# Replacements in a minibinder against a Rhodoferax pyruvate-binding protein

Target, pyruvate-binding protein from Rhodoferax: MQINKTLVASLVAAALSVGIAHADTRSVGTIGSTTQVFTHAAGSFEDTINFSIASASTLSGTASNLVLSFGNFSVLNISNLMVNVWNNSHAAGNVWYGSFAGNTQTYTFNLPAAGNYHVDITGIANGASGGTYGIALSAAPVPEPETFAMLLAGLGLVGTIARRRKTAQTA

Starting minibinder: DETINNLDIDVNVERSKKGTRLNMIIKAKKKKLTFKFNIFMPKPHDMSDDEPVLTDEQIQIIIDIPIEALLKAVNQ

Here is the predicted structure of the unmutated complex.
């Protein structure tokens, strides 16, 4: 396939003018779900989605690289699209819950408590016009964490053990 | 469904319980080139069946990205 030289030269020129690393941070508040689309000029990037959950939840996440090409020429592409899941802000007090590739598969993570979380999304936009991806996150509440139930069960267990040892009244 | 000056664009959006698929065909008529663009955004397992993973606003954003990239290329 013969590619128009003028069109190809224009796409290359656009890519060369924007080779700076990029960062975009979004805060989406308390979620049940969110879907975000990020666009970058050519270069590496690290994006952040800050979100909150109202209770312990199973987080389901997926990300998709939006590819545009003709022949062997890439107009939009991202290499090494990766998502990392953290509590709190990226900078402080973070617990890492895991990572997943932006390969359109769905991944799950157990977020053990209500509170603030974020995801970091990294990659290299290497299409001539850069790269674009979408990311979807969904938080499904789990039954109340057994911390309170285990505390109550533990208090009952301790009380039961005390009764067995002493044959004493239950309090 | 609308034609932009130098581009003829055909967009098909399919929403299902598995996710949202977008297929675009973009023809750069002056250059006699055809571009095909496909994205599938899968729905997370725990998302409501009635909630689309991509809103109409987000779909429009996705449609505009390749269009703008090609318009820059065609008009230079």
């Amino acid at each position: 396939m013969q590619i128009n030289k003028t069109l190809v030269a224009s796409l290359v020129a656009a890519a060369l003018s924007v080779g700076i690393a990029h960062a975009d941070t979004r805060s989406v508040g308390t979620i049940g779900s969110t879907t975000q689309v990020f666009t970058h000029a050519a270069g590496s990037f690290e994006d952040t989605i800050n979100f909150s959950i109202a209770s312990a939840s199973t987080l389901s996440g997926t990300a998709s690289n939006l590819v545009l090409s003709f022949g062997n020429f890439s107009v939009l592409n991202i290499s090494n699209l990766m998502v990392n899941v953290w509590n709190n802000s990226h900078a402080a007090g973070n617990v890492w819950y895991g990572s997943f590739a932006g390969n359109t598969q769905t991944y799950t993570f157990n977020l053990p408590a209500a509170g603030n979380y974020h995801v970091d999304i990294t990659g290299i936009a290497n299409g001539a016009s850069g790269g674009t991806y979408g990311i979807a996150l969904s938080a499904a509440p789990v039954p109340e964490p057994e911390t309170f139930a285990m505390l109550l069960a533990g208090l009952g267990l301790v009380g039961t053990i005390a009764r067995r040892r002493k044959t004493a009244q239950t309090a | 469904d609308e034609t932009i000056n130098n581009l003829d664009i055909d967009v098909n959006v399919e929403r299902s319980k598995k996710g949202t698929r977008l297929n675009m065909i973009i023809k750069a008529k002056k250059k006699k080139l055809t571009f095909k663009f496909n994205i599938f955004m899968p729905k997370p397992h725990d998302m409501s069946d009635d909630e689309p993973v991509l809103t109409d606003e987000q779909i429009q954003i996705i449609i505009d990205i390749p269009i703008e990239a090609l318009l820059k290329a065609v008009n230079q």

All structures and binding outcomes here were predicted by computation, and none was measured.

## 1. I39→M

The replacement I39→M, in the binder's third strand, gave a predicted gain over the starting design. Isoleucine had rested against target S64 and L66, while methionine kept only L66. Binder M41 picked up target T62, and binder I65 lost target L76. The flexible, unbranched side chain may have let the strand settle better. This variant became the baseline.

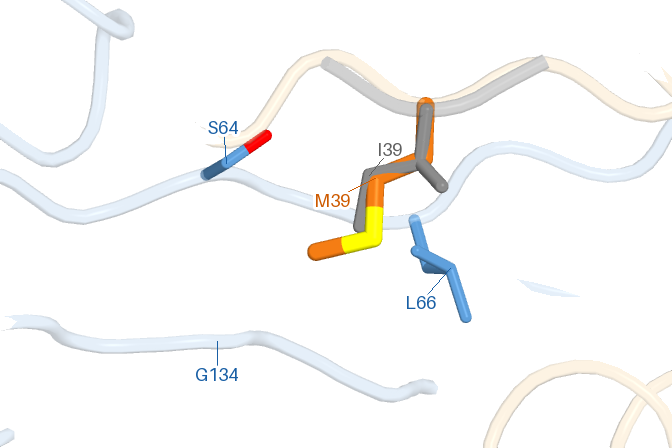
I39→M beside target S64, L66 and G134, with the old side chain in gray, the new one in orange and target residues in blue. Only one of the repeated predictions is pictured each time, with dashes for its possible hydrogen bonds; the text goes by what most predictions agree on, which may be fewer bonds.

## 2. Q58→W

Computed binding went down with Q58→W, in the binder's second helix. Tryptophan preserved glutamine's hydrogen bond to the backbone of target T35 and added packing against target T35, Q36 and V37. The contacts alone did not explain the loss, though the bulky ring may have fitted awkwardly. Q58 stayed.

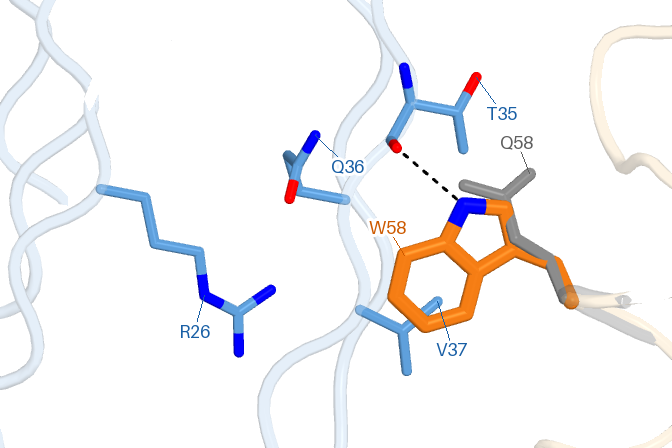
Q58→W with target R26, T35, Q36 and V37.

## 3. M47→N

In a binder loop, M47→N reduced predicted binding. Methionine had lain against target S33, whereas the shorter, polar asparagine found no lasting partner. Neighbouring binder D46 also lost target A140, suggesting that methionine's reach helped hold the loop to the target. The baseline kept M47.

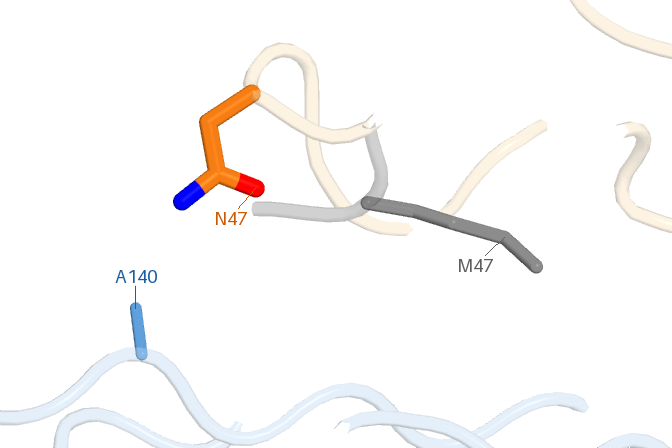
M47→N near target A140, with the old binder laid onto the new pose.

## 4. I65→T

Predicted binding was improved by I65→T, in the binder's second helix. Isoleucine had contacted target T132, and threonine met target L76 instead. Binder P44 also gained target L137, and binder Q58 gained target V37, so the smaller side chain may have allowed a wider adjustment of the pose. T65 joined M39 in the baseline.

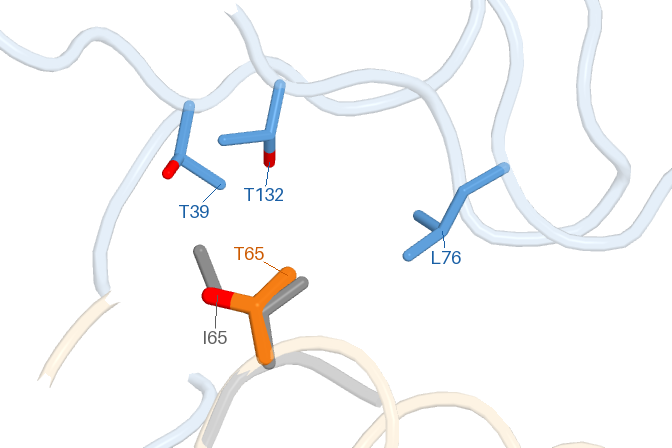
I65→T among target T39, L76 and T132, with the old binder superimposed on the new pose.

## 5. P42→Q

A large predicted loss followed P42→Q, in the binder's third strand. Proline had sat against target T62 and T104, but the glutamine variant could not be placed reliably, leaving its contacts unknown. Proline's compact ring restricts the backbone and may have held this segment in a suitable shape. The replacement was dropped.

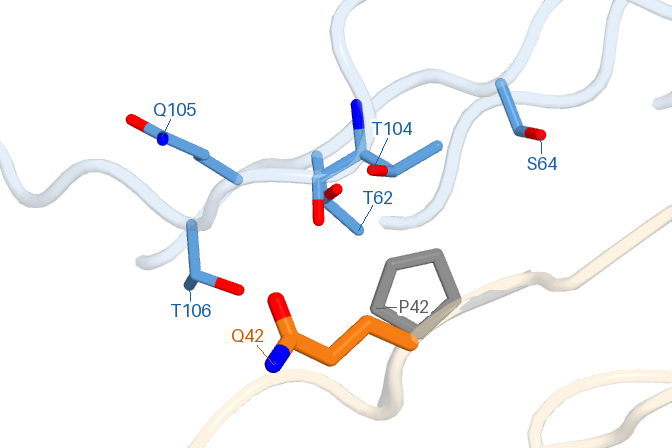
P42→Q laid onto the earlier design's pose, with target T62, S64, T104, Q105 and T106.

## 6. Q58→M

With Q58→M in the binder's second helix, computed binding fell sharply. Methionine still lay against target T35 and V37, but the hydrogen bond to the T35 backbone disappeared. Binder P44 lost target L137, and binder L70 lost target L68. Tryptophan had kept that bond and cost less, which suggested that the bond mattered but was not sufficient. Q58 was retained.

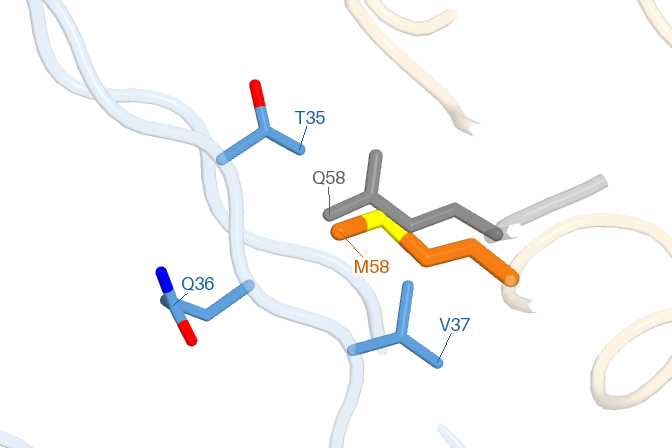
Q58→M next to target T35, Q36 and V37.

## 7. A69→Y

A69→Y, further along the same helix, brought a predicted loss. Alanine had fitted against target L76, while tyrosine reached target S129 instead. Target L68 gained contact with binder F37 and P66 but lost binder L70. The large ring may have shifted the helix at a spot better suited to a methyl group. The baseline kept alanine.

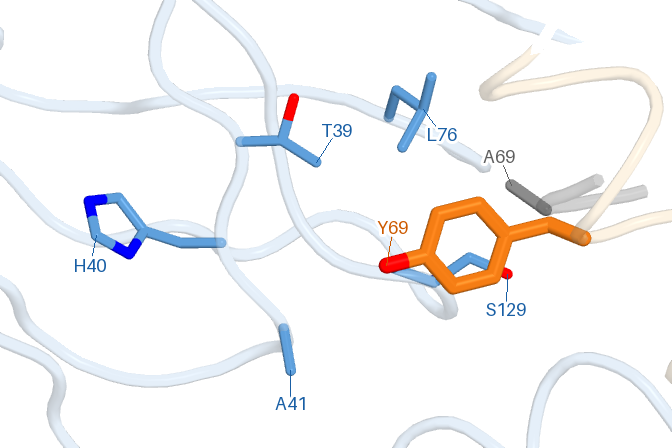
A69→Y with target T39, H40, A41, L76 and S129, the old binder overlaid on the new pose.

## 8. L54→V

Predicted binding was greatly reduced by L54→V, in a binder loop. Leucine had only grazed target T35 and V37, and valine grazed T35 alone. Further away, binder M41 lost target T62 and A136 and binder P44 lost target L137, although binder F37 gained target L68. Leucine may therefore have supported the interface indirectly, by positioning the loop. L54 remained.

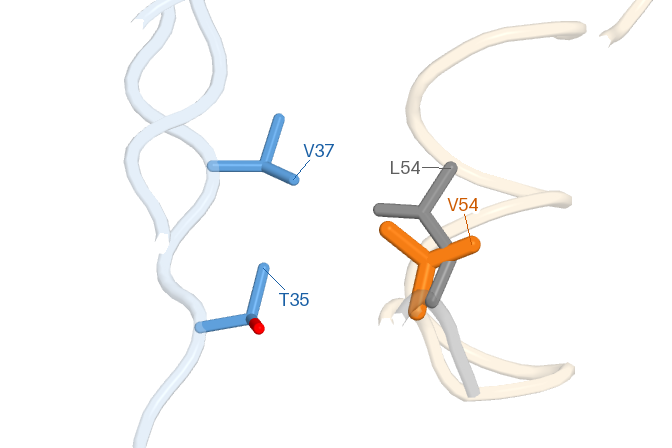
L54→V beside target T35 and V37.

## 9. P44→E

The loop replacement P44→E sent computed binding far down. Proline had nestled among target S60, A136, L137 and S138, and no dependable pose emerged for glutamate. A flexible, charged side chain probably suited this uncharged patch poorly, and the loop also gave up proline's rigidity. The variant was set aside.

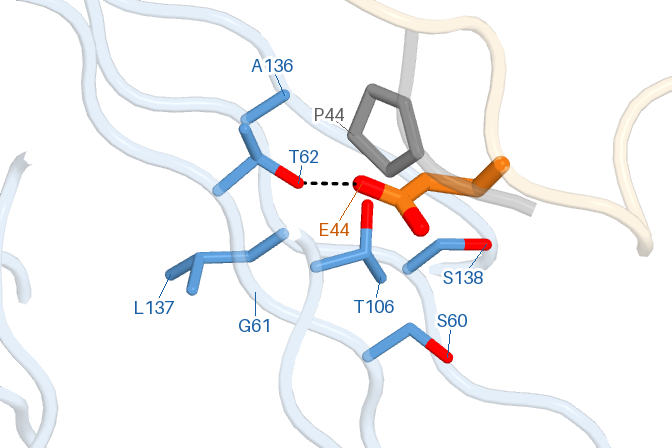
P44→E with target S60, G61, T62, T106, A136, L137 and S138.

## 10. P42→E

P42→E, in the binder's third strand, produced a large predicted loss. Glutamate traded proline's contacts with target T62 and T104 for packing against target Q105 and hydrogen bonds to target T106, including its backbone. Binder P44 lost target L137. Together with step 5, this suggested that a long polar side chain could not substitute for proline's shape, even with new hydrogen bonds. P42 stayed.

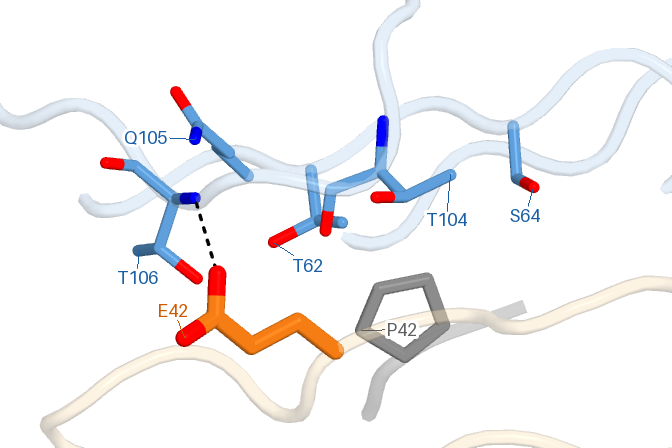
P42→E among target T62, S64, T104, Q105 and T106.

## 11. D46→G

Computed binding went up with D46→G, in a binder loop. Aspartate had rested on target A140, whereas glycine only brushed target S138, and binder L70 lost target L68. These contacts did not account for the gain. Removing a charge or freeing the backbone to turn may have helped. G46 was carried forward with M39 and T65.

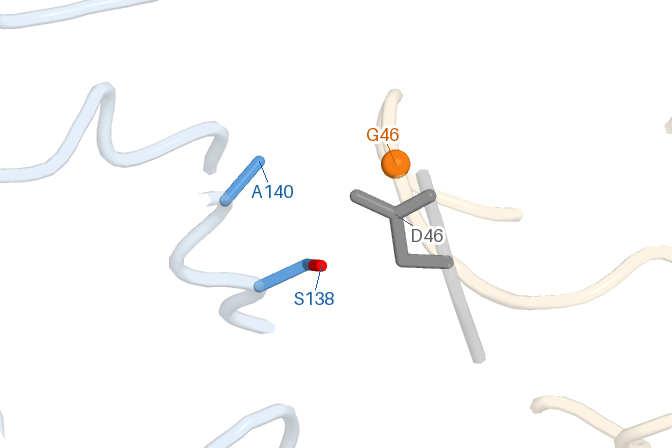
D46→G near target S138 and A140.

## 12. N38→K

N38→K, in the binder's third strand, left predicted binding essentially unchanged. Asparagine had made no persistent contact with the target, and lysine merely skimmed target V67. This side chain appeared to contribute little to the interface. The baseline kept N38.

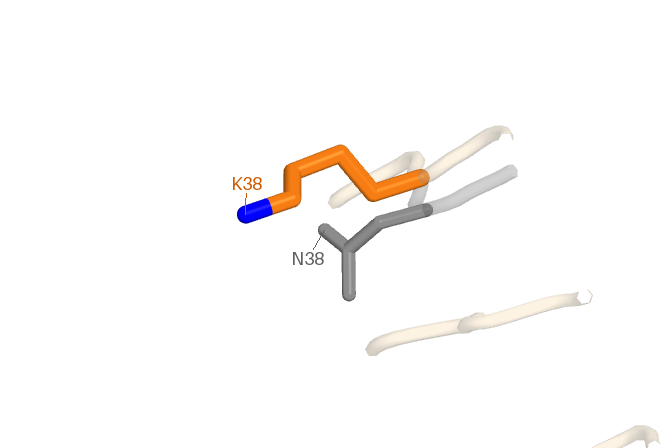
N38→K, with no target residue close enough to be drawn.

## 13. F37→V

A predicted gain came from F37→V, in the same strand. Phenylalanine had pressed against target L66, while valine touched target L66, V67 and L68 only lightly. On either side, backbone-to-backbone hydrogen bonds appeared, joining binder K36 to target S69 and binder N38 to target V67. Binder P66 gained target L66, and binder T65 lost its packing with target L76. Valine is smaller and favors strands, so it plausibly let the two backbones approach and pair. V37 entered the baseline.

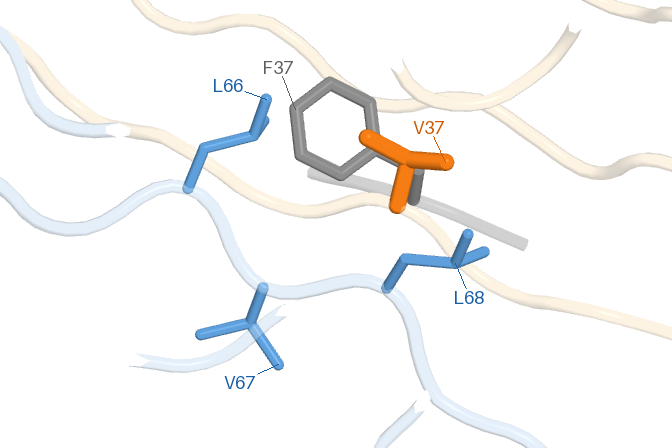
F37→V alongside target L66, V67 and L68.

## 14. T65→I

Computed binding held roughly level with T65→I, in the binder's second helix. Threonine by now had only glancing contact with target T39, L76 and T132. Isoleucine sat against T132, and binder V37 gained packing with target L66. Threonine's advantage in step 4 thus seemed to depend on the surrounding design. T65 was kept.

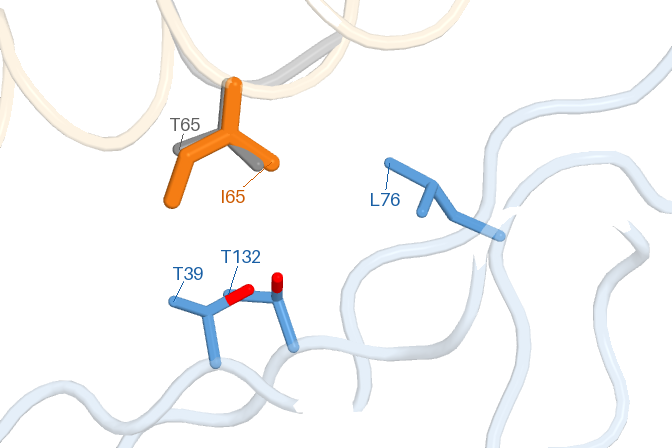
T65→I with target T39, L76 and T132.

## 15. K43→G

K43→G, in a binder loop, lowered predicted binding. Both residues made only faint contact with target T106, while target L66 gained binder V37 and lost binder P66. The contacts offered no clear cause, though glycine may have loosened the backbone between binder P42 and P44. K43 remained.

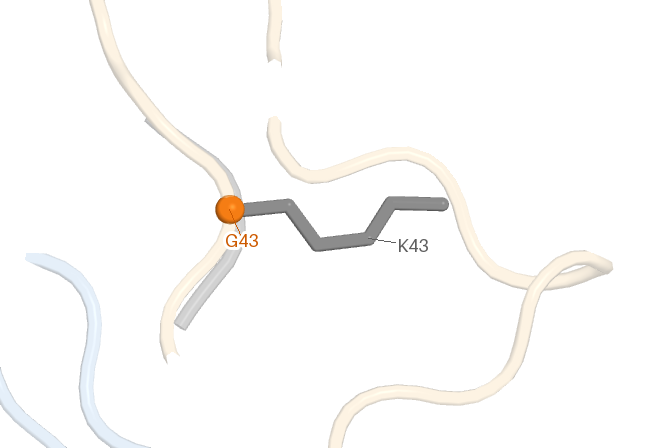
K43→G, with no target residue near enough to be shown.

## The resulting design

The best design combined F37→V/I39→M/D46→G/I65→T. It showed a large predicted gain over the start, and its interface was modelled with confidence.

Final sequence: DETINNLDIDVNVERSKKGTRLNMIIKAKKKKLTFKVNMFMPKPHGMSDDEPVLTDEQIQIIIDTPIEALLKAVNQ

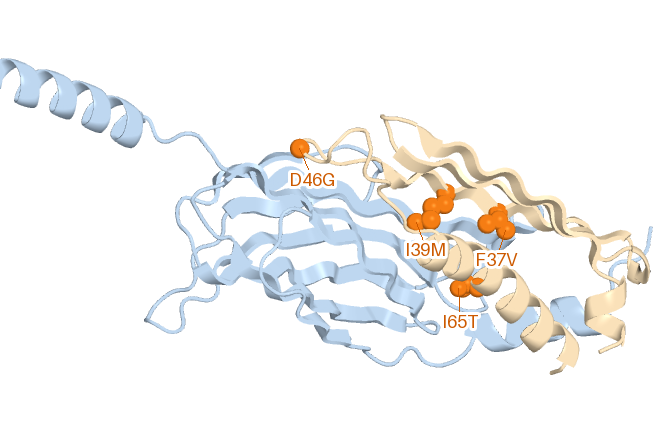
The whole final complex, with the target in pale blue, the binder in pale orange and side chains that differ from the start as orange spheres.

## What the predictions favored

The predictions favored a binder strand paired with the target's strand, with K36, N38 and F40 making backbone hydrogen bonds to target S69, V67 and S64. Valine was preferred to phenylalanine at binder position 37, and methionine to isoleucine at 39. Hydrophobic binder residues L33, F35, I62, P66 and L70 covered the nonpolar stretch formed by target L66, L68 and F70, and binder M41 lay against target T62 and G134 to A136, though none of these binder positions was varied.

Proline was strongly favored over the polar alternatives at binder positions 42 and 44, facing target T62/T104 and S60/A136/S138. Binder position 58 did best with glutamine, hydrogen-bonded to the target T35 backbone, and 69 with a small alanine against target L76. In the binder's loops, the preferences were methionine at 47, leucine at 54 and glycine at 46. The alternatives at 38 and, in the final design, 65 made little difference.

The changes to avoid, by these predictions, were long polar side chains in place of P42 or P44, large aromatics at 58 or 69, loss of the hydrogen bond at 58, shorter side chains at 47 or 54, and glycine at 43. Overall, computed binding appeared to depend more on backbone fit than on added side-chain contact.